Student: Arginine stands out at this site, recurring across its loops and strands. The target is a Nudix hydrolase domain-containing protein from Pseudonocardiaceae: MFSLRWRRVPARMATARGLITDPSGRWLIVRPIGRRHWQLPGGRIEHGESPSTACRRELHEELGVDLEPGPLRAVTWRPARRRSARYGFIFDMGQHEDLSIRLQATELTAWRWATPEEALPLLKPDVAKALTTTSLATAVYLEF

The starting design is a 68-residue minibinder: LQELAEAALAFYQKLLDEVSDDDVDAADDDDDEEGRRLKRIRVGAFHIAKAAIEEAGDQELLDRLLYN

Computed backbone of the complex, before any changes:
Amino acid sequence: MFSLRWRRVPARMATARGLITDPSGRWLIVRPIGRRHWQLPGGRIEHGESPSTACRRELHEELGVDLEPGPLRAVTWRPARRRSARYGFIFDMGQHEDLSIRLQATELTAWRWATPEEALPLLKPDVAKALTTTSLATAVYLEF
Amino acid sequence: LQELAEAALAFYQKLLDEVSDDDVDAADDDDDEEGRRLKRIRVGAFHIAKAAIEEAGDQELLDRLLYN
């Protein structure tokens, strides 16, 4: 049964998130229900989606905004805790103001603009690390 | 009502402190029963706390639930 081993390649879970900034350099962060940390808006990449398509879809679902993802800022990797290793993609969503946020209250408790100094201690540590090491000229790859 | 709201918020916050977000994030994997269990417990505790706080009419506790 040669084909069984080939057809059972372990799955990998991946997320796509977007960094939205305002003219003063603040970051848009969200608070998920049931989580200790704040997060960048985003979520799981679904079957058949590219990371950028997932980012666009999640921002629409979570915030009610239609933004085009810009350059990749970071890729993160985390080992499996129980099942699948996890990749994270972080896109630069550009600078915006006057967004009409409609929060997805079934998943998120809050959203806010936060300066990097306010945001970094609130964010999940892997995202915080990625945002402190990234450059627009070169995406970073980080393992956690 | 106020005592119940405070107790429910404290229980929810204790759950957030006891289990890492990484363990709950594994619930995004549909095949992870333990992750789904952890997520259900946290989400359930959140809704219990929110309901108790709203019944008590305590805006300061609601802000703590949503933002802290």

How do they meet?

Tutor: Binder helix 1 lies against target G34 to R36, aspartate-rich helix 2 faces arginines and a lysine, and helices 3 and 4 reach target I33, W38, T109 and A110. Every structure and effect here comes from a computed prediction of the interface, not a measurement.

Student: With that design as the parent, what does D25Y do in helix 2?

Tutor: It is predicted to be harmless. The aspartate's salt bridges to target R35 and K124 disappear, and tyrosine only grazes target R86, so those bridges seem dispensable.

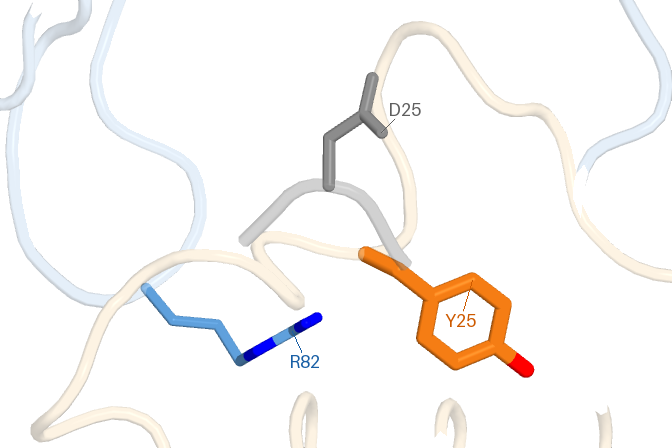
D25Y near target R82, with the old binder overlaid on the new pose, the old side chain gray, the new one orange and the target blue. Each close-up shows one of several predicted models, with close polar atoms joined by dashes; the text counts only contacts that most of the models share.

Student: And reversing a charge in helix 3 with K39E?

Tutor: The modelled interface holds level. Lysine has no steady partner, whereas glutamate pairs with target R35. Binder D23 and E34 lose contact with target R82, perhaps offsetting that gain.

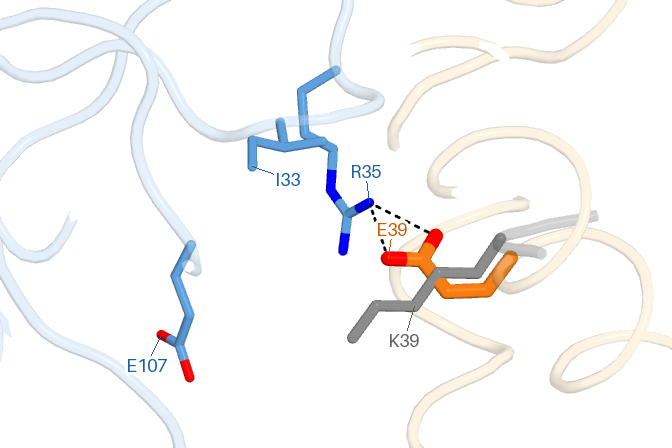
K39E with target I33, R35 and E107.

Student: What about F46V in helix 3 with Y67Q in helix 4?

Tutor: The pair is predicted to weaken binding greatly. Valine still touches target I33 but no longer reaches T109. Glutamine loses tyrosine's packing against target W38 and A110, and the backbone hydrogen bond to target R31. Large rings probably cover this surface better, though the blame cannot be divided between the mutations.

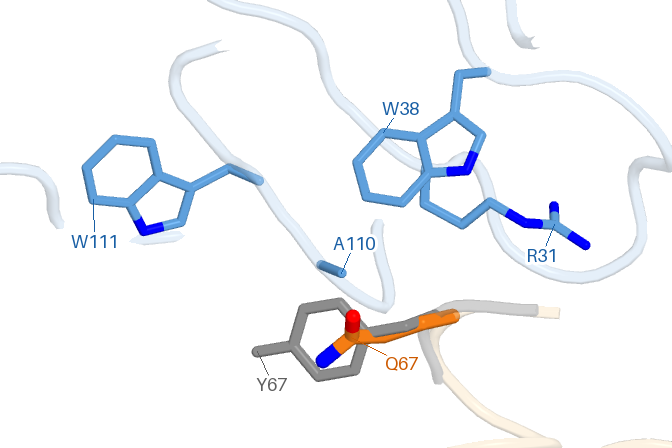
Y67Q with target R31, W38, A110 and W111.

Student: How does Y12G in helix 1 fare alongside D25T?

Tutor: This variant is strongly disfavored by the calculation. In the parent, Y12 rests against target G34 and hydrogen-bonds to its backbone, while D25 pairs with target R35 and K124. The variant cannot be placed reliably, so its contacts are unknown. The tolerance of D25Y casts suspicion on glycine, which removes the ring and can destabilize a helix, but threonine may contribute.

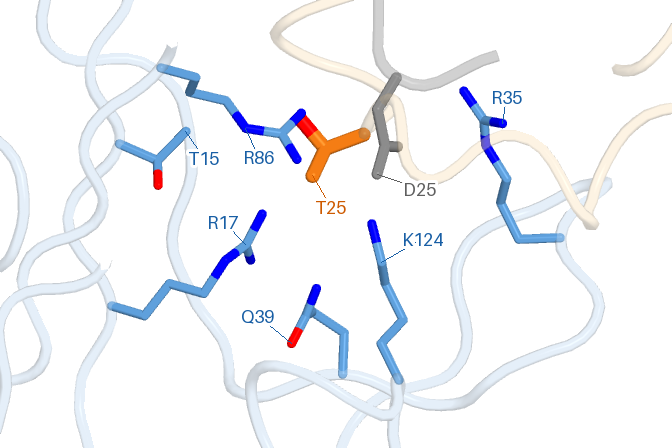
D25T with target residues including R35, R86 and K124.

Student: Also in helix 1, what about L16Q?

Tutor: Predicted binding is about the same. Leucine lies along target G34, R35 and R36; glutamine keeps the G34 contact and hydrogen-bonds to the R35 backbone. The pose shifts, and new salt bridges from binder D29 and D31 to target R35 and R44 may compensate for lost contacts with target R36.

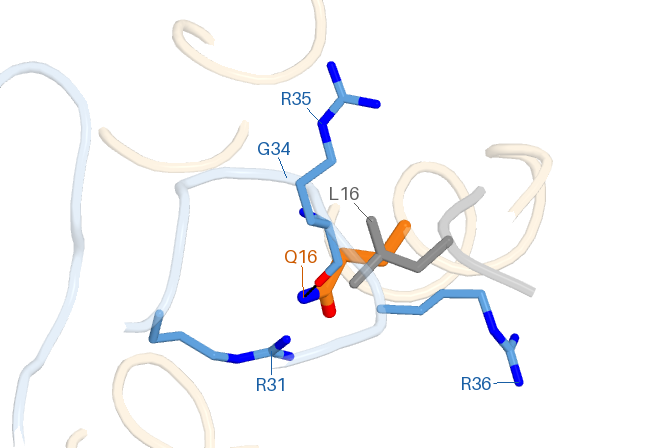
L16Q with target R31, G34, R35 and R36.

Student: And D25S with D28E in helix 2?

Tutor: The calculation is indifferent. Serine gives up the salt bridges to target R35 and K124, again suggesting they are optional. Binder position 28 keeps its hydrogen bond to target R44 through its backbone, which either acid can supply.

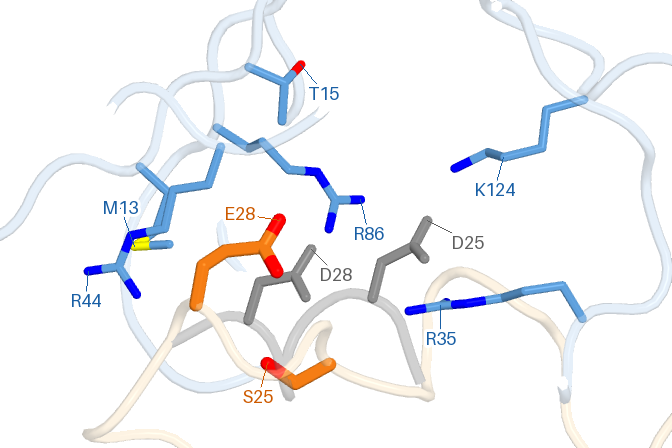
D25S and D28E with target residues including R35, R44, R86 and K124.

Student: What happens with Y12F alone?

Tutor: The modelled interface deteriorates. The ring still meets target G34, but without the hydroxyl, the hydrogen bond to that backbone is gone. That bond plausibly helps seat helix 1, since binder L16 also slips off target G34.

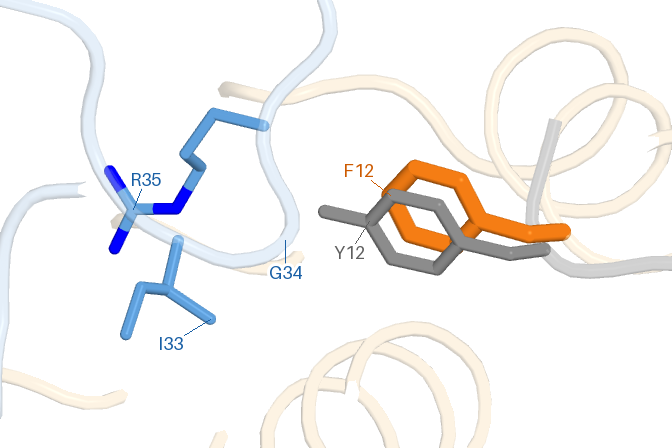
Y12F with target I33, G34 and R35.

Student: And D32V, in the loop after helix 2?

Tutor: It is predicted to be neutral. Aspartate lies against target R82 and R83 and pairs with R82, while valine finds no lasting partner. Binder D29 gains a salt bridge to target R86, so neighboring acids may cover for one another.

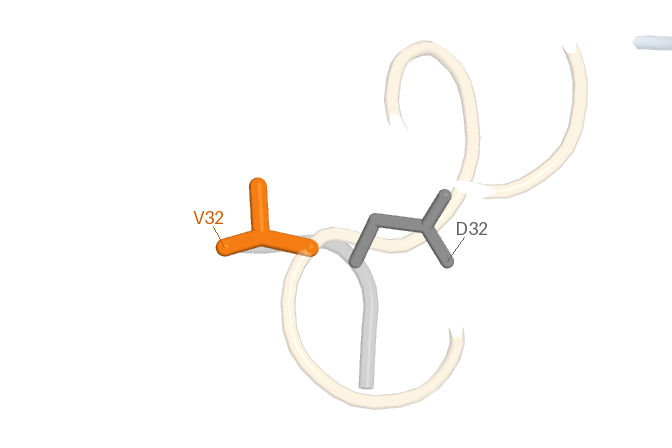
D32V, with the old binder overlaid on the new pose and no target residue near enough to draw.

Student: What about S20D, in the loop before helix 2, with E33D in helix 3?

Tutor: Expected binding hardly changes. Serine only brushes target R81, and aspartate forms a salt bridge with it, apparently to little benefit. Binder position 33 has no steady target contact either way.

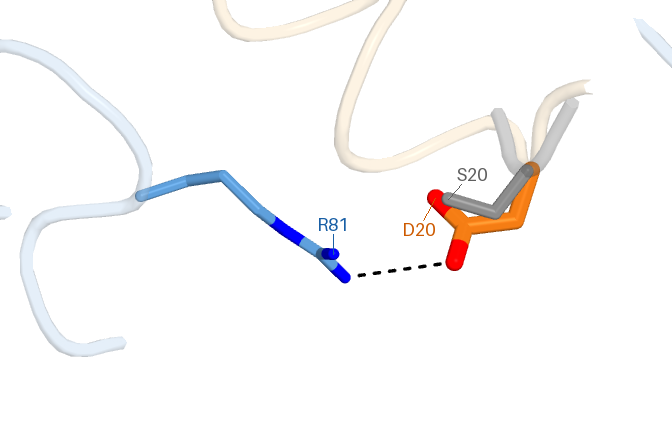
S20D with target R81.

Student: Suppose Y12F comes with L66K in helix 4?

Tutor: Together they are predicted to be harmless. Phenylalanine again lacks the hydrogen bond to target G34. Lysine preserves leucine's packing and backbone bond with target T109, and its backbone now also bonds to target R31. Since Y12F alone is disfavored, L66K appears to compensate, possibly through that added bond.

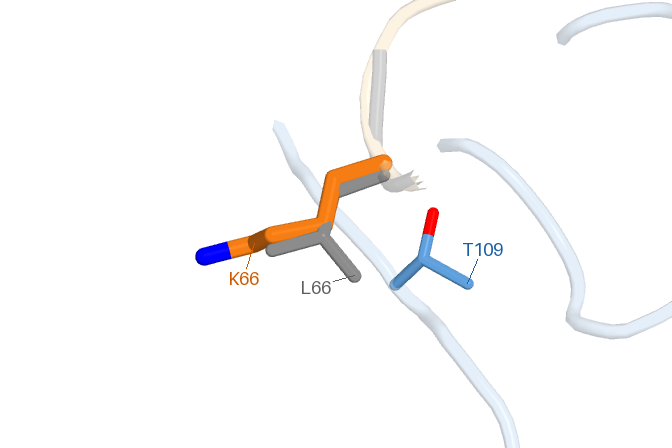
L66K with target T109.

Student: And D32Q with E33I?

Tutor: The modelled interface is no better or worse. Glutamine loses the contacts with target R82 and R83, and isoleucine, like the glutamate it replaces, has no regular partner. As with D32V, binder D29 picks up target R86.

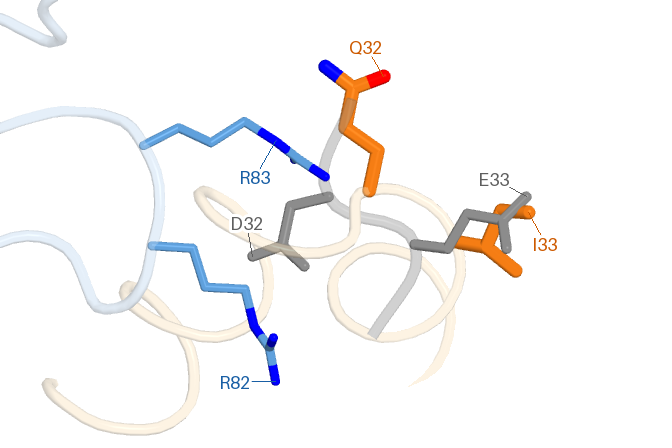
D32Q and E33I with target R82 and R83.

Student: What does E33D do by itself?

Tutor: It is neither favored nor disfavored by the calculation, so the starting design remains the parent. The shorter acid keeps its charge and still makes no steady target contact, although binder D29 gains a hydrogen bond to the backbone of target S84.

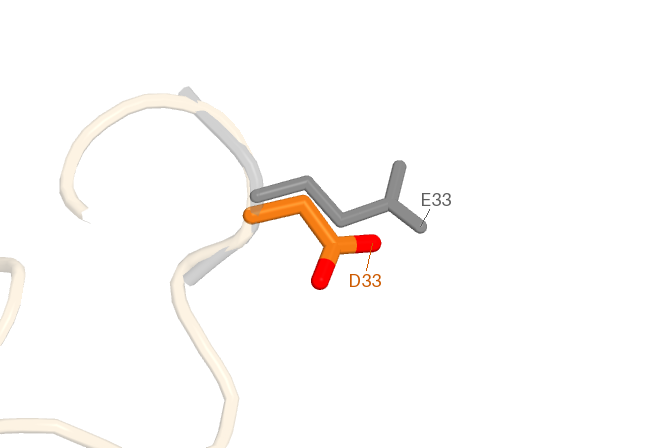
E33D, with no target residue near enough to draw.

Student: How about D22W in helix 2?

Tutor: It is predicted to strengthen binding, and this variant becomes the parent. Aspartate forms salt bridges with target R78, R86 and K124, whereas tryptophan merely skims R78. The pose shifts, binder D29 pairs with target R35, and the backbone of binder L66 bonds to target R31. Tryptophan's own contacts do not explain the gain; the rearrangement might.

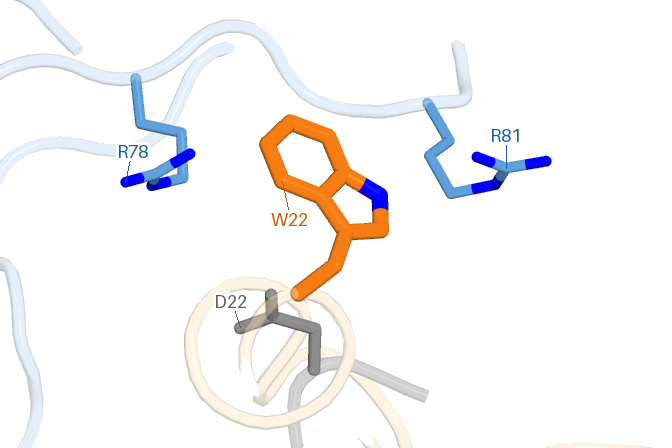
D22W near target R78 and R81, with the old binder overlaid on the new pose.

Student: From that parent, what about W22D with F46Y?

Tutor: The modelled interface improves, and both mutations are carried forward. The pose shifts again. The restored aspartate touches target R81 and pairs with K124, though it sits near the like charge of target D126, and binder D21 regains target R35 and R36. Tyrosine covers target I33 and T109 as phenylalanine does. Its hydroxyl may suit a partly polar surface, but no new hydrogen bond from it accounts for the result.

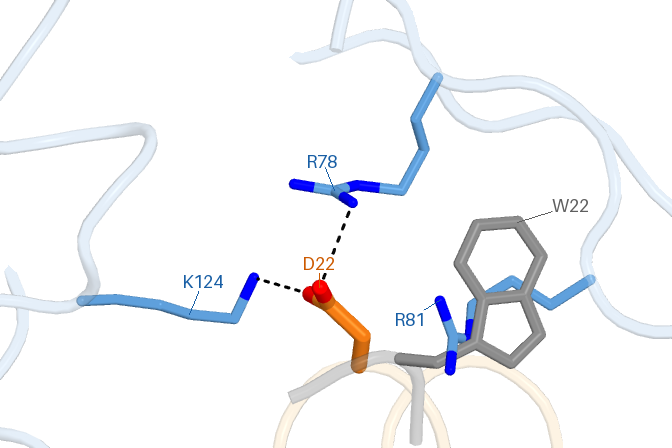
W22D near target R78, R81 and K124, with the old binder overlaid on the new pose.

Student: And A26E in helix 2?

Tutor: It is predicted to be harmful, so the parent stays. Alanine simply rests against target R82. Glutamate adds a salt bridge there and hydrogen bonds to the backbone of target R81 and R82, but binder D28 loses its bridge to target R35, and binder D25 leaves target R86. Fitting the longer acid may cost more than its bonds return.

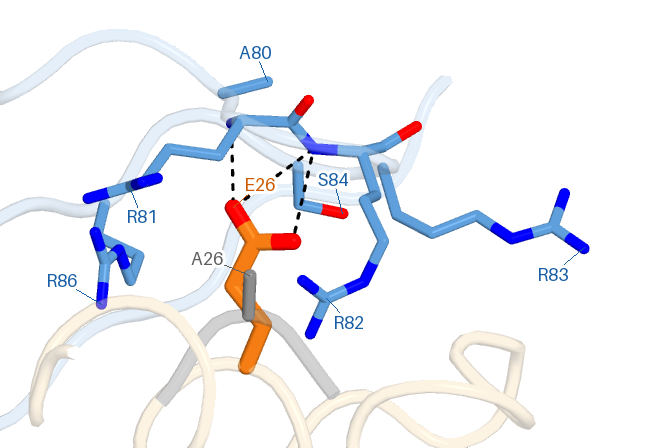
A26E with target A80 through S84 and R86.

Student: What about N68E at the binder's C terminus?

Tutor: Predicted binding is essentially unchanged. Either residue bonds to target R31 through its own backbone, which probably explains why the swap matters so little.

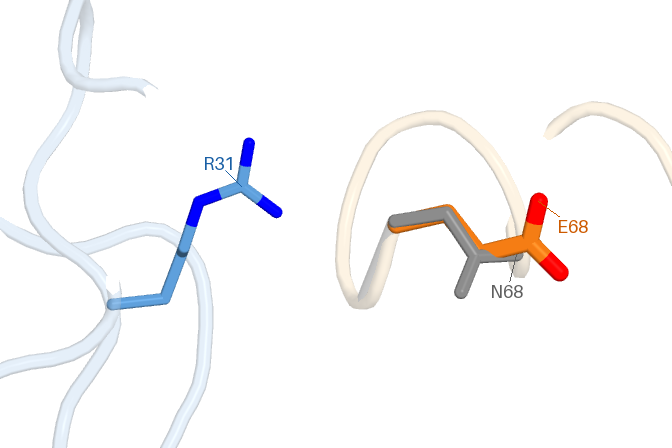
N68E with target R31.

Student: Which design comes out best overall?

Tutor: The parent produced by W22D with F46Y: LQELAEAALAFYQKLLDEVSDDDVDAADDDDDEEGRRLKRIRVGAYHIAKAAIEEAGDQELLDRLLYN

The calculation favors it over the start by a large margin, and its predicted interface is confident. Because position 22 is aspartate again, F46Y is the only net mutation, so that comparison credits the gain to tyrosine.

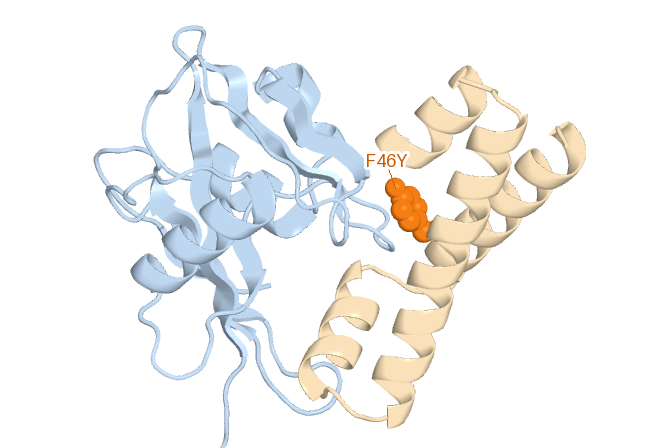
The final complex, with the target pale blue, the binder pale orange and the side chain changed by F46Y as orange spheres.

Student: So what does this target want from a binder?

Tutor: The predictions favor aromatic anchors beside an acidic helix. On the binder, that means tyrosine at 46 against target I33 and T109, tyrosine at 12 hydrogen-bonding to target G34, and probably a large ring at 67 against target W38 and A110. The backbone of binder positions 66 to 68 holds target R31 and T109.

Acids in and around helix 2 suit the target's arginines, but those at 22, 25 and 32 can each be replaced, and extra salt bridges bring no dependable gain. The predictions argue against shrinking binder positions 46 and 67 together, pairing Y12G with D25T, removing the Y12 hydroxyl without compensation, or replacing the small A26 with glutamate.